A glutamate sat in a loop between a helix and a strand of the target, the transcription regulator AsnC/Lrp ligand binding domain-containing protein from Alphaproteobacteria. The starting binder, an antibody Fv, met its negative charge with arginines from the heavy chain.

Target sequence: MRRLFVQIKCKLGLWRGIANEIAIKELHSEIYSNNGEYDIVTKTYLENFNEAPNLVSKMMSNIEGIEKTSTMFAFDPF

Starting design: VH: DVQLQESGPSLVKPSQTLSLTCSVTGDSITYWRWSWIRKFPGNRLEYMGYVPRHRPPYYNPSLKSRISITRDTSKNQYYLDLNSVTTEDTATYYCANLANGYWGQGTLVTVSA VL: DIVLTQSPATLSVTPGNSVSLSCRASQSVDRNLHWYQQKSHESPRLLIKFATRSESGIPSRFSGSGSGTDFTLSINSVETEDFGMYFCQQLMGLPYTFGGGTKLEIK

Predicted starting complex, target first:
């Protein structure tokens, strides 16, 4: 099982609405609010990492107020 | 284009289980939330629940464990089972993907002796 | 449950005139409110998502406004194909809920 993490930075005041919009798409496996540089983090289990571009594209599509994203693959847990 | 189509019996007797199928084409049901919604006579809409990607289904508490939503990814279908129906469960049943605004045509299910 | 109250229940209009439909929520739903059109014997058609965003392919005469608890769907220069039922739906809290609808009919 592969693990994909997407961190999302939102325009000021918009993170809760953006989080709900992402939540109703439910392309992620887990979604969290966080503090620090980014406002939202998603974790997604994938069969193969080659699914990631399509999934991330669907996740981010038609959402206003996203400033930047950072996509990370996690290989093996410790 | 994504299409959703409900199928199942149009008449169910009281105390039986209402079972419906939603067939999805144009996208994999392994993505998104997939919902069931019903419209009663008199135009009242009720959200029944959804099956998500990797979490257990959500069910409206008003349905009190009578409801089960399952899926079969190999057939690209998801299902509604509503147990112990009464005449008050007579409604038009819709499957839907609310994130994308896709709805099936709806199927009228009448619960009658 | 979050209650959505739509008004008026019925709105009669001559084609070419403009109308506004109201949806009020019992508690804040921020912008998590959709508007649907439903004609007889058809499924709901999503018009406006997240209070103000028009769905692809929806005529520009439809627009949405509001946030929090008060929301408006506006139809500028109503056309004959616009007659039917209109519903609001909140997606802020589970279970999601719908308004009772407004019937738009020809005067």

That glutamate was target E26, and its partners were heavy R33 and heavy R55 (numbering runs sequentially along each chain). Heavy Y31 and heavy W32 lay against the neighboring target L27, while the light chain faced the helix bearing target N20, E21 and I24. All structures and binding changes here were computed, not measured in the lab.

## Heavy R53→P

When heavy R53→P was put into the binder, predicted affinity fell sharply. This CDR-H2 arginine had rested on target L27 and hydrogen-bonded to the backbone of target L27 and Y45. Proline, which cannot donate hydrogen bonds, lay against target E26 instead, and heavy H54 next door lost its hold on target S29 and Y45. The starting sequence remained the working design.

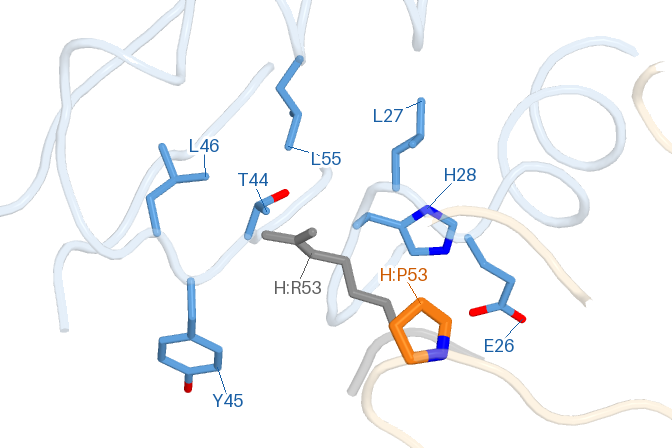
Heavy R53→P near target E26, L27 and Y45, with the old side chain in gray, the new one in orange and target residues in blue. Here and below, any dashes link polar atoms that lie close in one sampled model; the text counts only contacts that most of the models share.

## Light N32→S

Under light N32→S, the modelled interface became stronger. Asparagine and serine at this CDR-L1 position both hydrogen-bonded to target N20, so the contacts did not explain the gain, although the shorter serine may have made that bond with less strain. This mutant became the working design.

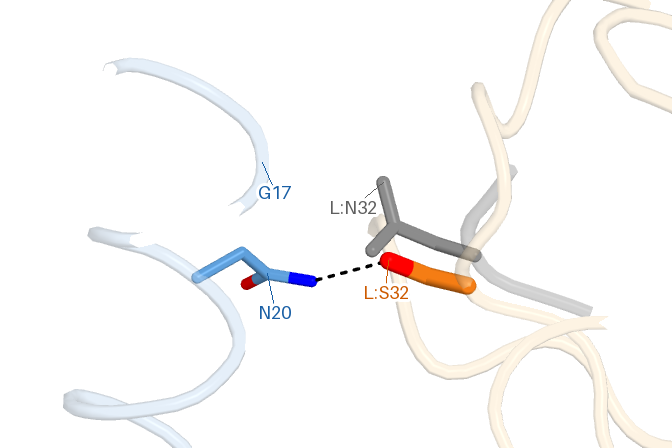
Light N32→S beside target G17 and N20.

## Heavy Y50→N

After heavy Y50→N, the binder showed a predicted loss in affinity relative to the working design. The CDR-H2 tyrosine had only grazed target E26, and asparagine made no lasting contact. Heavy R33 also came off target I24, while heavy Y31 traded a hydrogen bond to target E51 for contact with target K58. The ring may have served to position its neighbors, and it was kept.

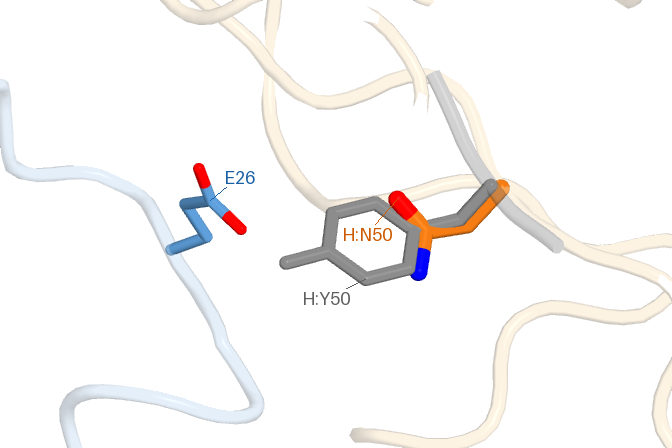
Heavy Y50→N with target E26.

## Heavy Y50→P

Heavy Y50→P made predicted binding much weaker and was discarded. Proline brushed target E26 just as tyrosine had, but the surrounding hydrogen bonds rearranged: heavy R53 let go of the backbone of target Y45, and heavy H54 switched to it from target S29. Heavy R33 again left target I24. Proline's backbone constraints probably compounded the loss of the supporting ring.

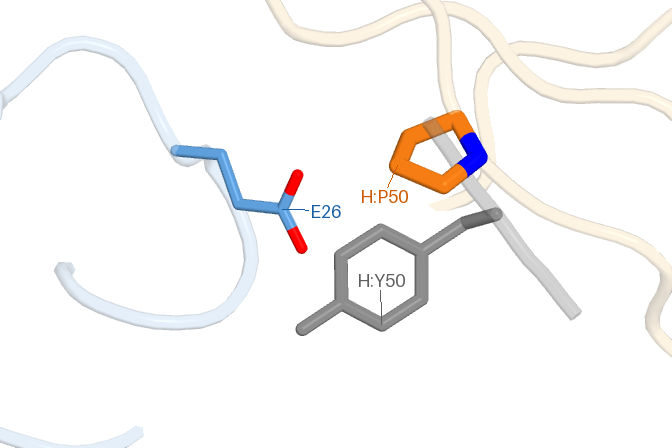
Heavy Y50→P with target E26.

## Heavy R33→S

For heavy R33→S, the predicted outcome was a large loss of affinity. From CDR-H1, the arginine had formed a salt bridge with target E26, leaned on target I24 and hydrogen-bonded to the backbone of target A23. Short, neutral serine kept only some packing against the glutamate. A new hydrogen bond from heavy Y50 to target E26 apparently could not compensate, and arginine stayed.

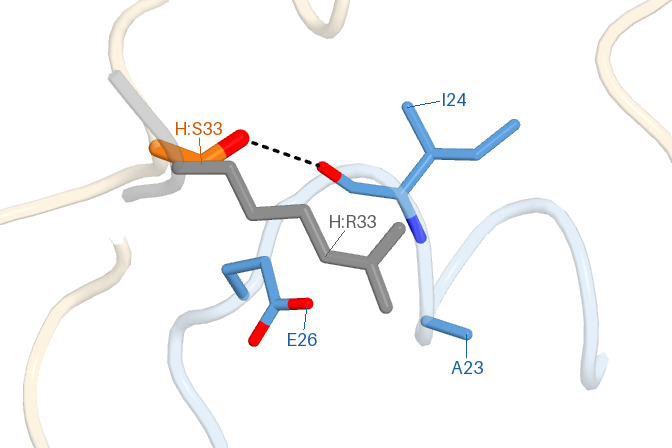
Heavy R33→S beside target A23, I24 and E26.

## Light Y96→R

Once the binder took on light Y96→R, the computed result was a severe loss of binding. Either side chain at this CDR-L3 position merely skimmed target I24, so direct contacts explained little. Elsewhere, heavy R53 lost its hydrogen bond to the backbone of target L27, and heavy H54 came off target Y45. A charge near the junction of the antibody chains may have disturbed their pairing. The mutation was dropped.

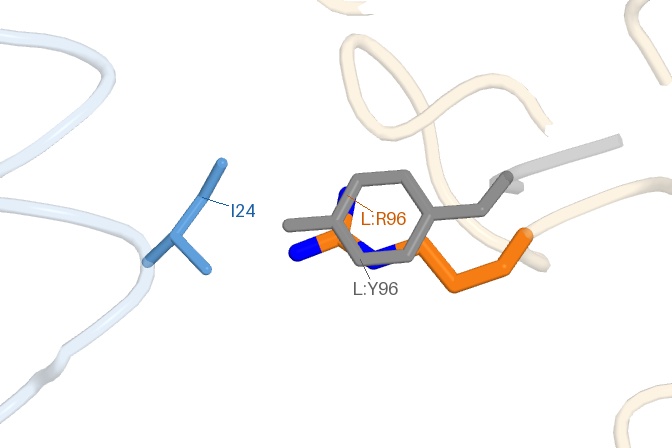
Light Y96→R with target I24.

## Heavy H54→Y

With heavy H54→Y in the binder, predicted affinity rose. Histidine in CDR-H2 had touched target S29 and Y45 and hydrogen-bonded to the serine. Tyrosine spread across target H28, S29, T44 and Y45 and hydrogen-bonded to the backbone of target Y45, suggesting that a larger ring suited this surface of strands and loop.

The neighbors adjusted too. Heavy R53 exchanged its contacts with target L27 and Y45 for a salt bridge to target E51, and heavy Y31 settled against target E51 and K58. This mutant, still carrying light S32, became the working design.

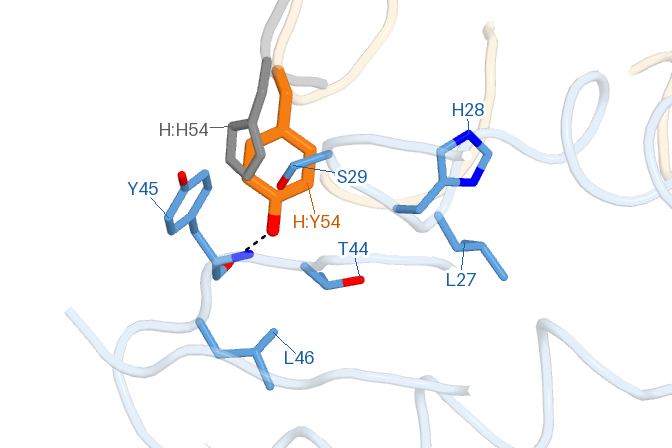
Heavy H54→Y among target H28, S29, T44 and Y45.

## Heavy Y31→G

Under heavy Y31→G, the predicted interface became far weaker. The CDR-H1 tyrosine had packed against target L27, E51 and K58 and hydrogen-bonded to target E51. Glycine, lacking a side chain, hardly reached the target. Heavy W32 also slipped off target L27 and K58, and heavy D27 lost its salt bridge to that lysine. The tyrosine seemed to organize a whole patch, and it was retained.

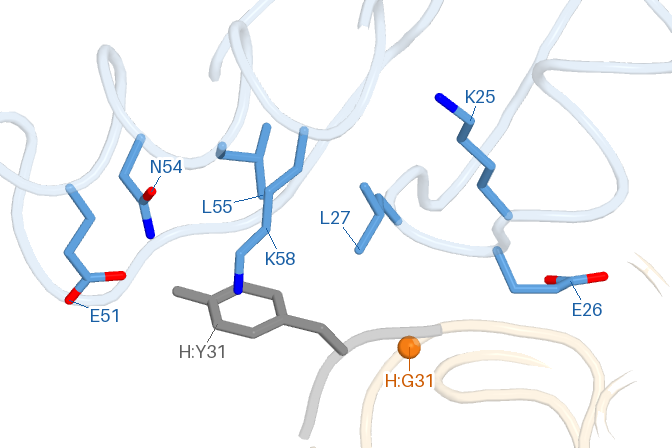
Heavy Y31→G near target K25, E26, L27, E51 and K58.

## Light F50→H

After light F50→H, predicted affinity was about level with the working design. Phenylalanine in CDR-L2 had covered target E21 and I24. Histidine gave up the isoleucine but stayed against the glutamate and hydrogen-bonded to it, so a polar gain plausibly offset a hydrophobic loss. The working design kept phenylalanine.

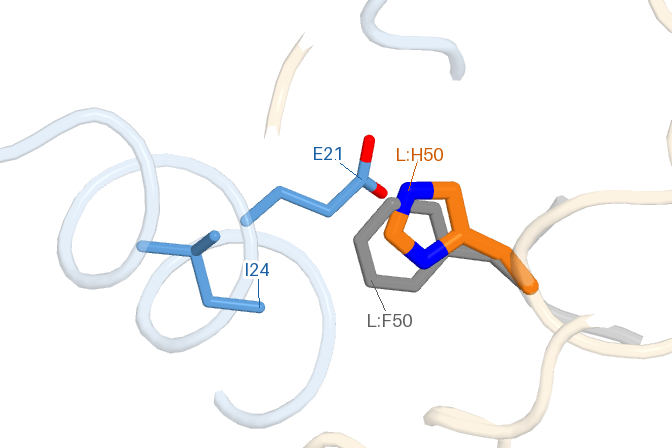
Light F50→H beside target E21 and I24.

## Light L91→F

Light L91→F made computed binding much weaker and was not adopted. Both residues at this CDR-L3 position rested on target I24 and hydrogen-bonded through their backbone to target N20, so local contacts did not account for the loss. Across the interface, heavy Y31 separated from target E51, hinting that the bulkier ring shifted how the antibody sat.

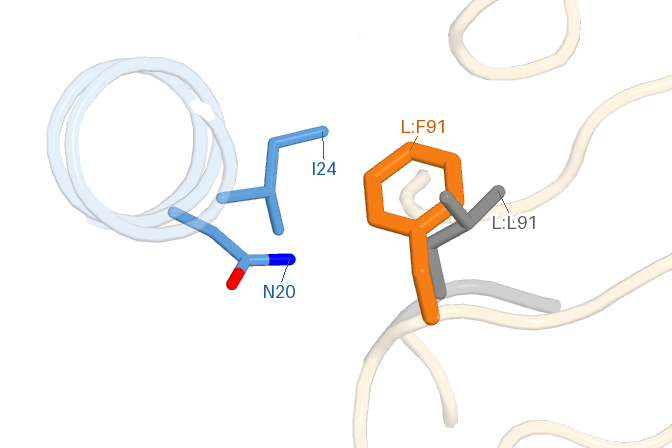
Light L91→F beside target N20 and I24.

## Heavy R33→K

The prediction for heavy R33→K was a loss of affinity. Lysine preserved the salt bridge to target E26 and the packing against target I24, but missed the hydrogen bond to the backbone of target A23. Heavy Y31 also lost its packing against target E51. Keeping the charge probably made this milder than serine, while arginine's branched tip could bond in more directions than lysine's amine. Arginine was kept.

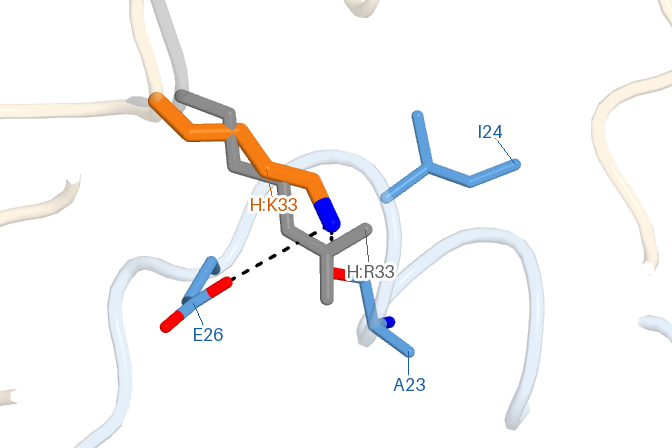
Heavy R33→K beside target A23, I24 and E26.

## Heavy Y54→M

When the binder took on heavy Y54→M, the result was a large predicted loss of binding. Methionine still touched target S29 and Y45, but no longer covered target H28 or T44. The hydrogen bond to the backbone of target Y45 passed back to heavy R53. A flexible hydrophobic chain appeared to be a poor substitute for a flat ring with a polar group, and tyrosine stayed.

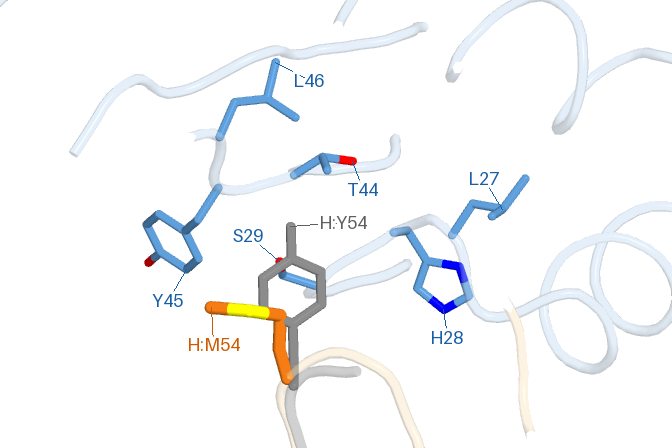
Heavy Y54→M among target H28, S29, T44 and Y45.

## Heavy W32→G

Putting heavy W32→G into the binder sent predicted affinity steeply down. The CDR-H1 tryptophan had lain against target K25, L27 and K58, where leucine and the long hydrocarbon stems of lysine can cushion an aromatic ring. Glycine offered only a hydrogen bond between its backbone and that of target E26. Heavy Y31 shifted toward target T44, L46 and E47, and heavy R33 left target I24, suggesting that the loop had lost an anchor. The mutant was set aside.

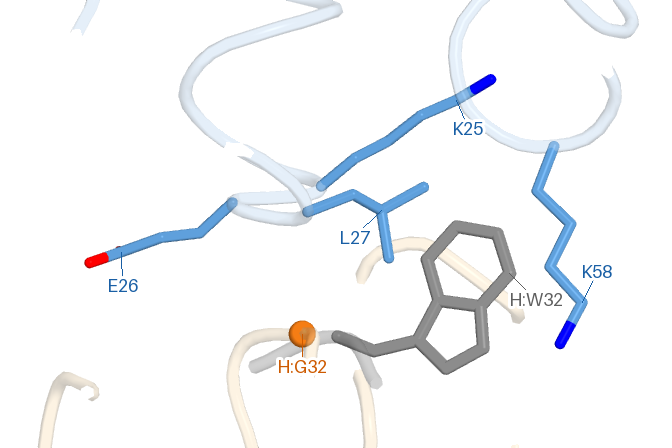
Heavy W32→G near target K25, E26, L27 and K58.

## Light L91→S

Under light L91→S, the modelled interface weakened. Leucine's packing against target I24 and its backbone hydrogen bond to target N20 both faded to glancing contact. Since the larger phenylalanine had also fared poorly, this position seemed to call for a medium-sized hydrophobic side chain. Leucine remained in the working design.

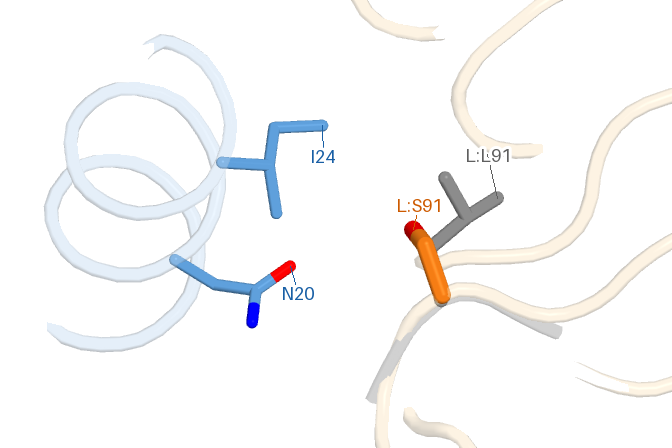
Light L91→S beside target N20 and I24.

## Heavy Y31→R

After heavy Y31→R, the binder showed far lower predicted affinity than the working design. Arginine still reached target L27, but lost tyrosine's contacts with target E51 and placed a positive charge close to target K58. Repulsion may have added to the cost of removing the ring. Heavy Y54 also drew away from target H28 and T44, and the mutation was rejected.

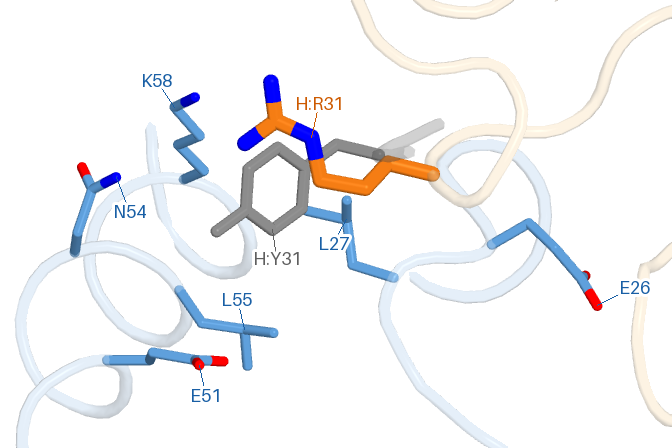
Heavy Y31→R near target L27, E51 and K58.

## Heavy R33→L

Heavy R33→L greatly weakened predicted binding and was not carried forward. Leucine touched target E26 but lacked the salt bridge, as well as arginine's contacts with target A23 and I24. Both neutral replacements here cost more than lysine did, which supported the inference that hydrophobic bulk could not stand in for a long, positively charged side chain.

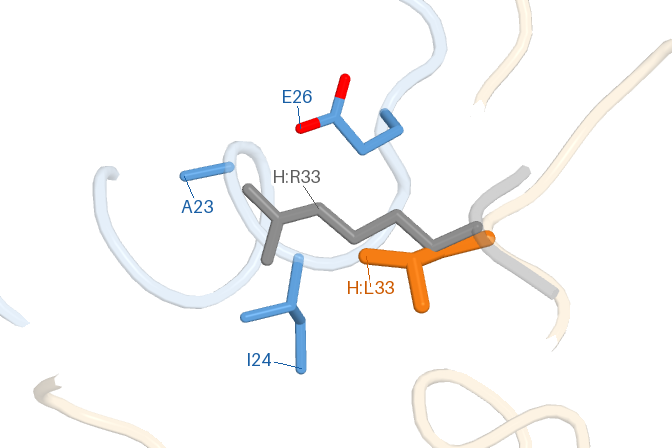
Heavy R33→L beside target A23, I24 and E26.

## Light R53→F

For light R53→F, the computed outcome was a major loss of affinity. This CDR-L2 arginine had formed a salt bridge with target E21, hydrogen-bonded to the backbone of target N62 and rested on target E64. Phenylalanine lay against target N62 and E64 without any polar bond, probably a poor match for so acidic a patch. Farther away, heavy D27 lost its salt bridge to target K58. The working design was unchanged.

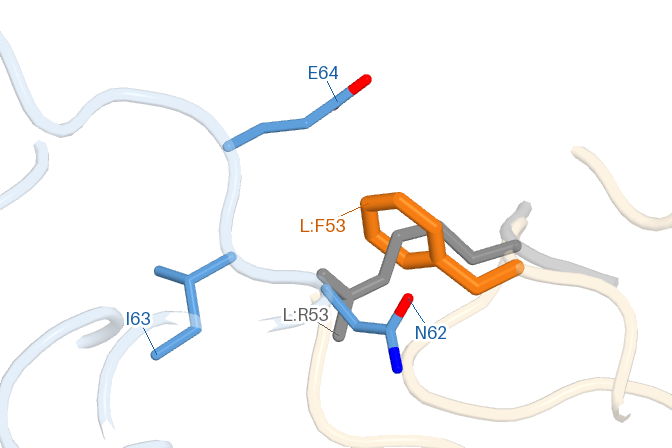
Light R53→F near target N62, I63 and E64, with the old binder laid onto the new pose.

## Light D30→N

Once the binder took on light D30→N, predicted binding was essentially unchanged. Aspartate in CDR-L1 had just brushed target R16, and asparagine did the same with target G17. The charge appeared to matter little at this edge of the interface, and the mutation was not kept.

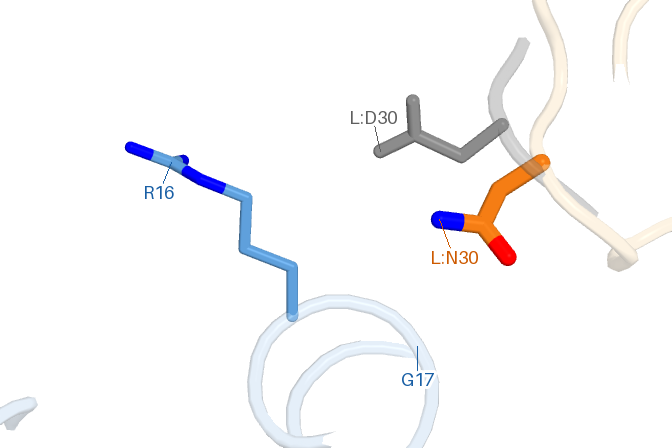
Light D30→N beside target R16 and G17.

## The resulting design

The best design overall carried light N32→S and heavy H54→Y. It was predicted to bind better than the starting design, and its interface was modelled with confidence.

Final design: VH: DVQLQESGPSLVKPSQTLSLTCSVTGDSITYWRWSWIRKFPGNRLEYMGYVPRYRPPYYNPSLKSRISITRDTSKNQYYLDLNSVTTEDTATYYCANLANGYWGQGTLVTVSA VL: DIVLTQSPATLSVTPGNSVSLSCRASQSVDRSLHWYQQKSHESPRLLIKFATRSESGIPSRFSGSGSGTDFTLSINSVETEDFGMYFCQQLMGLPYTFGGGTKLEIK

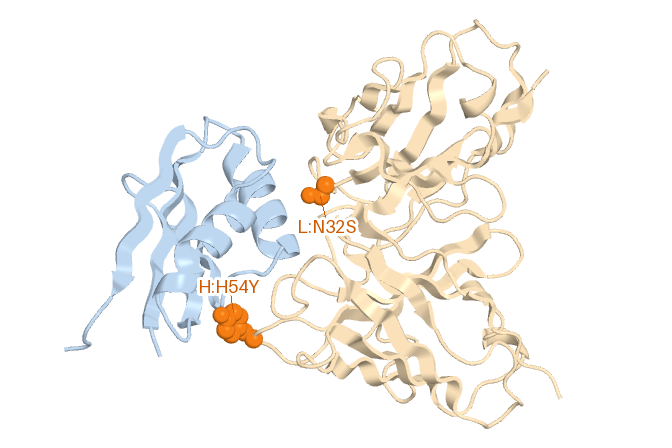
The whole final complex, with the target in pale blue, the binder in pale orange, and the changed side chains, light S32 and heavy Y54, as orange spheres.

## What the predictions favored

The predictions favored arginines facing the target's glutamates: heavy R33 at target E26, where even lysine fell short, and light R53 at target E21. Around the central loop they favored large aromatics, with heavy Y31 and heavy W32 over target L27 and K58, and tyrosine ahead of histidine or methionine at heavy 54. Along the helix, they preferred a small polar serine at light 32 for target N20 and a medium-sized leucine at light 91 for target I24. Light 50 tolerated histidine, and light 30 tolerated asparagine.

The changes to avoid, on these predictions, were stripping the CDR-H1 rings, neutralizing heavy R33 or light R53, placing positive charge beside target K58, and putting proline at heavy 50 or 53. Heavy Y50 and light Y96 were also best left in place: they scarcely met the target, but probably supported the residues that did.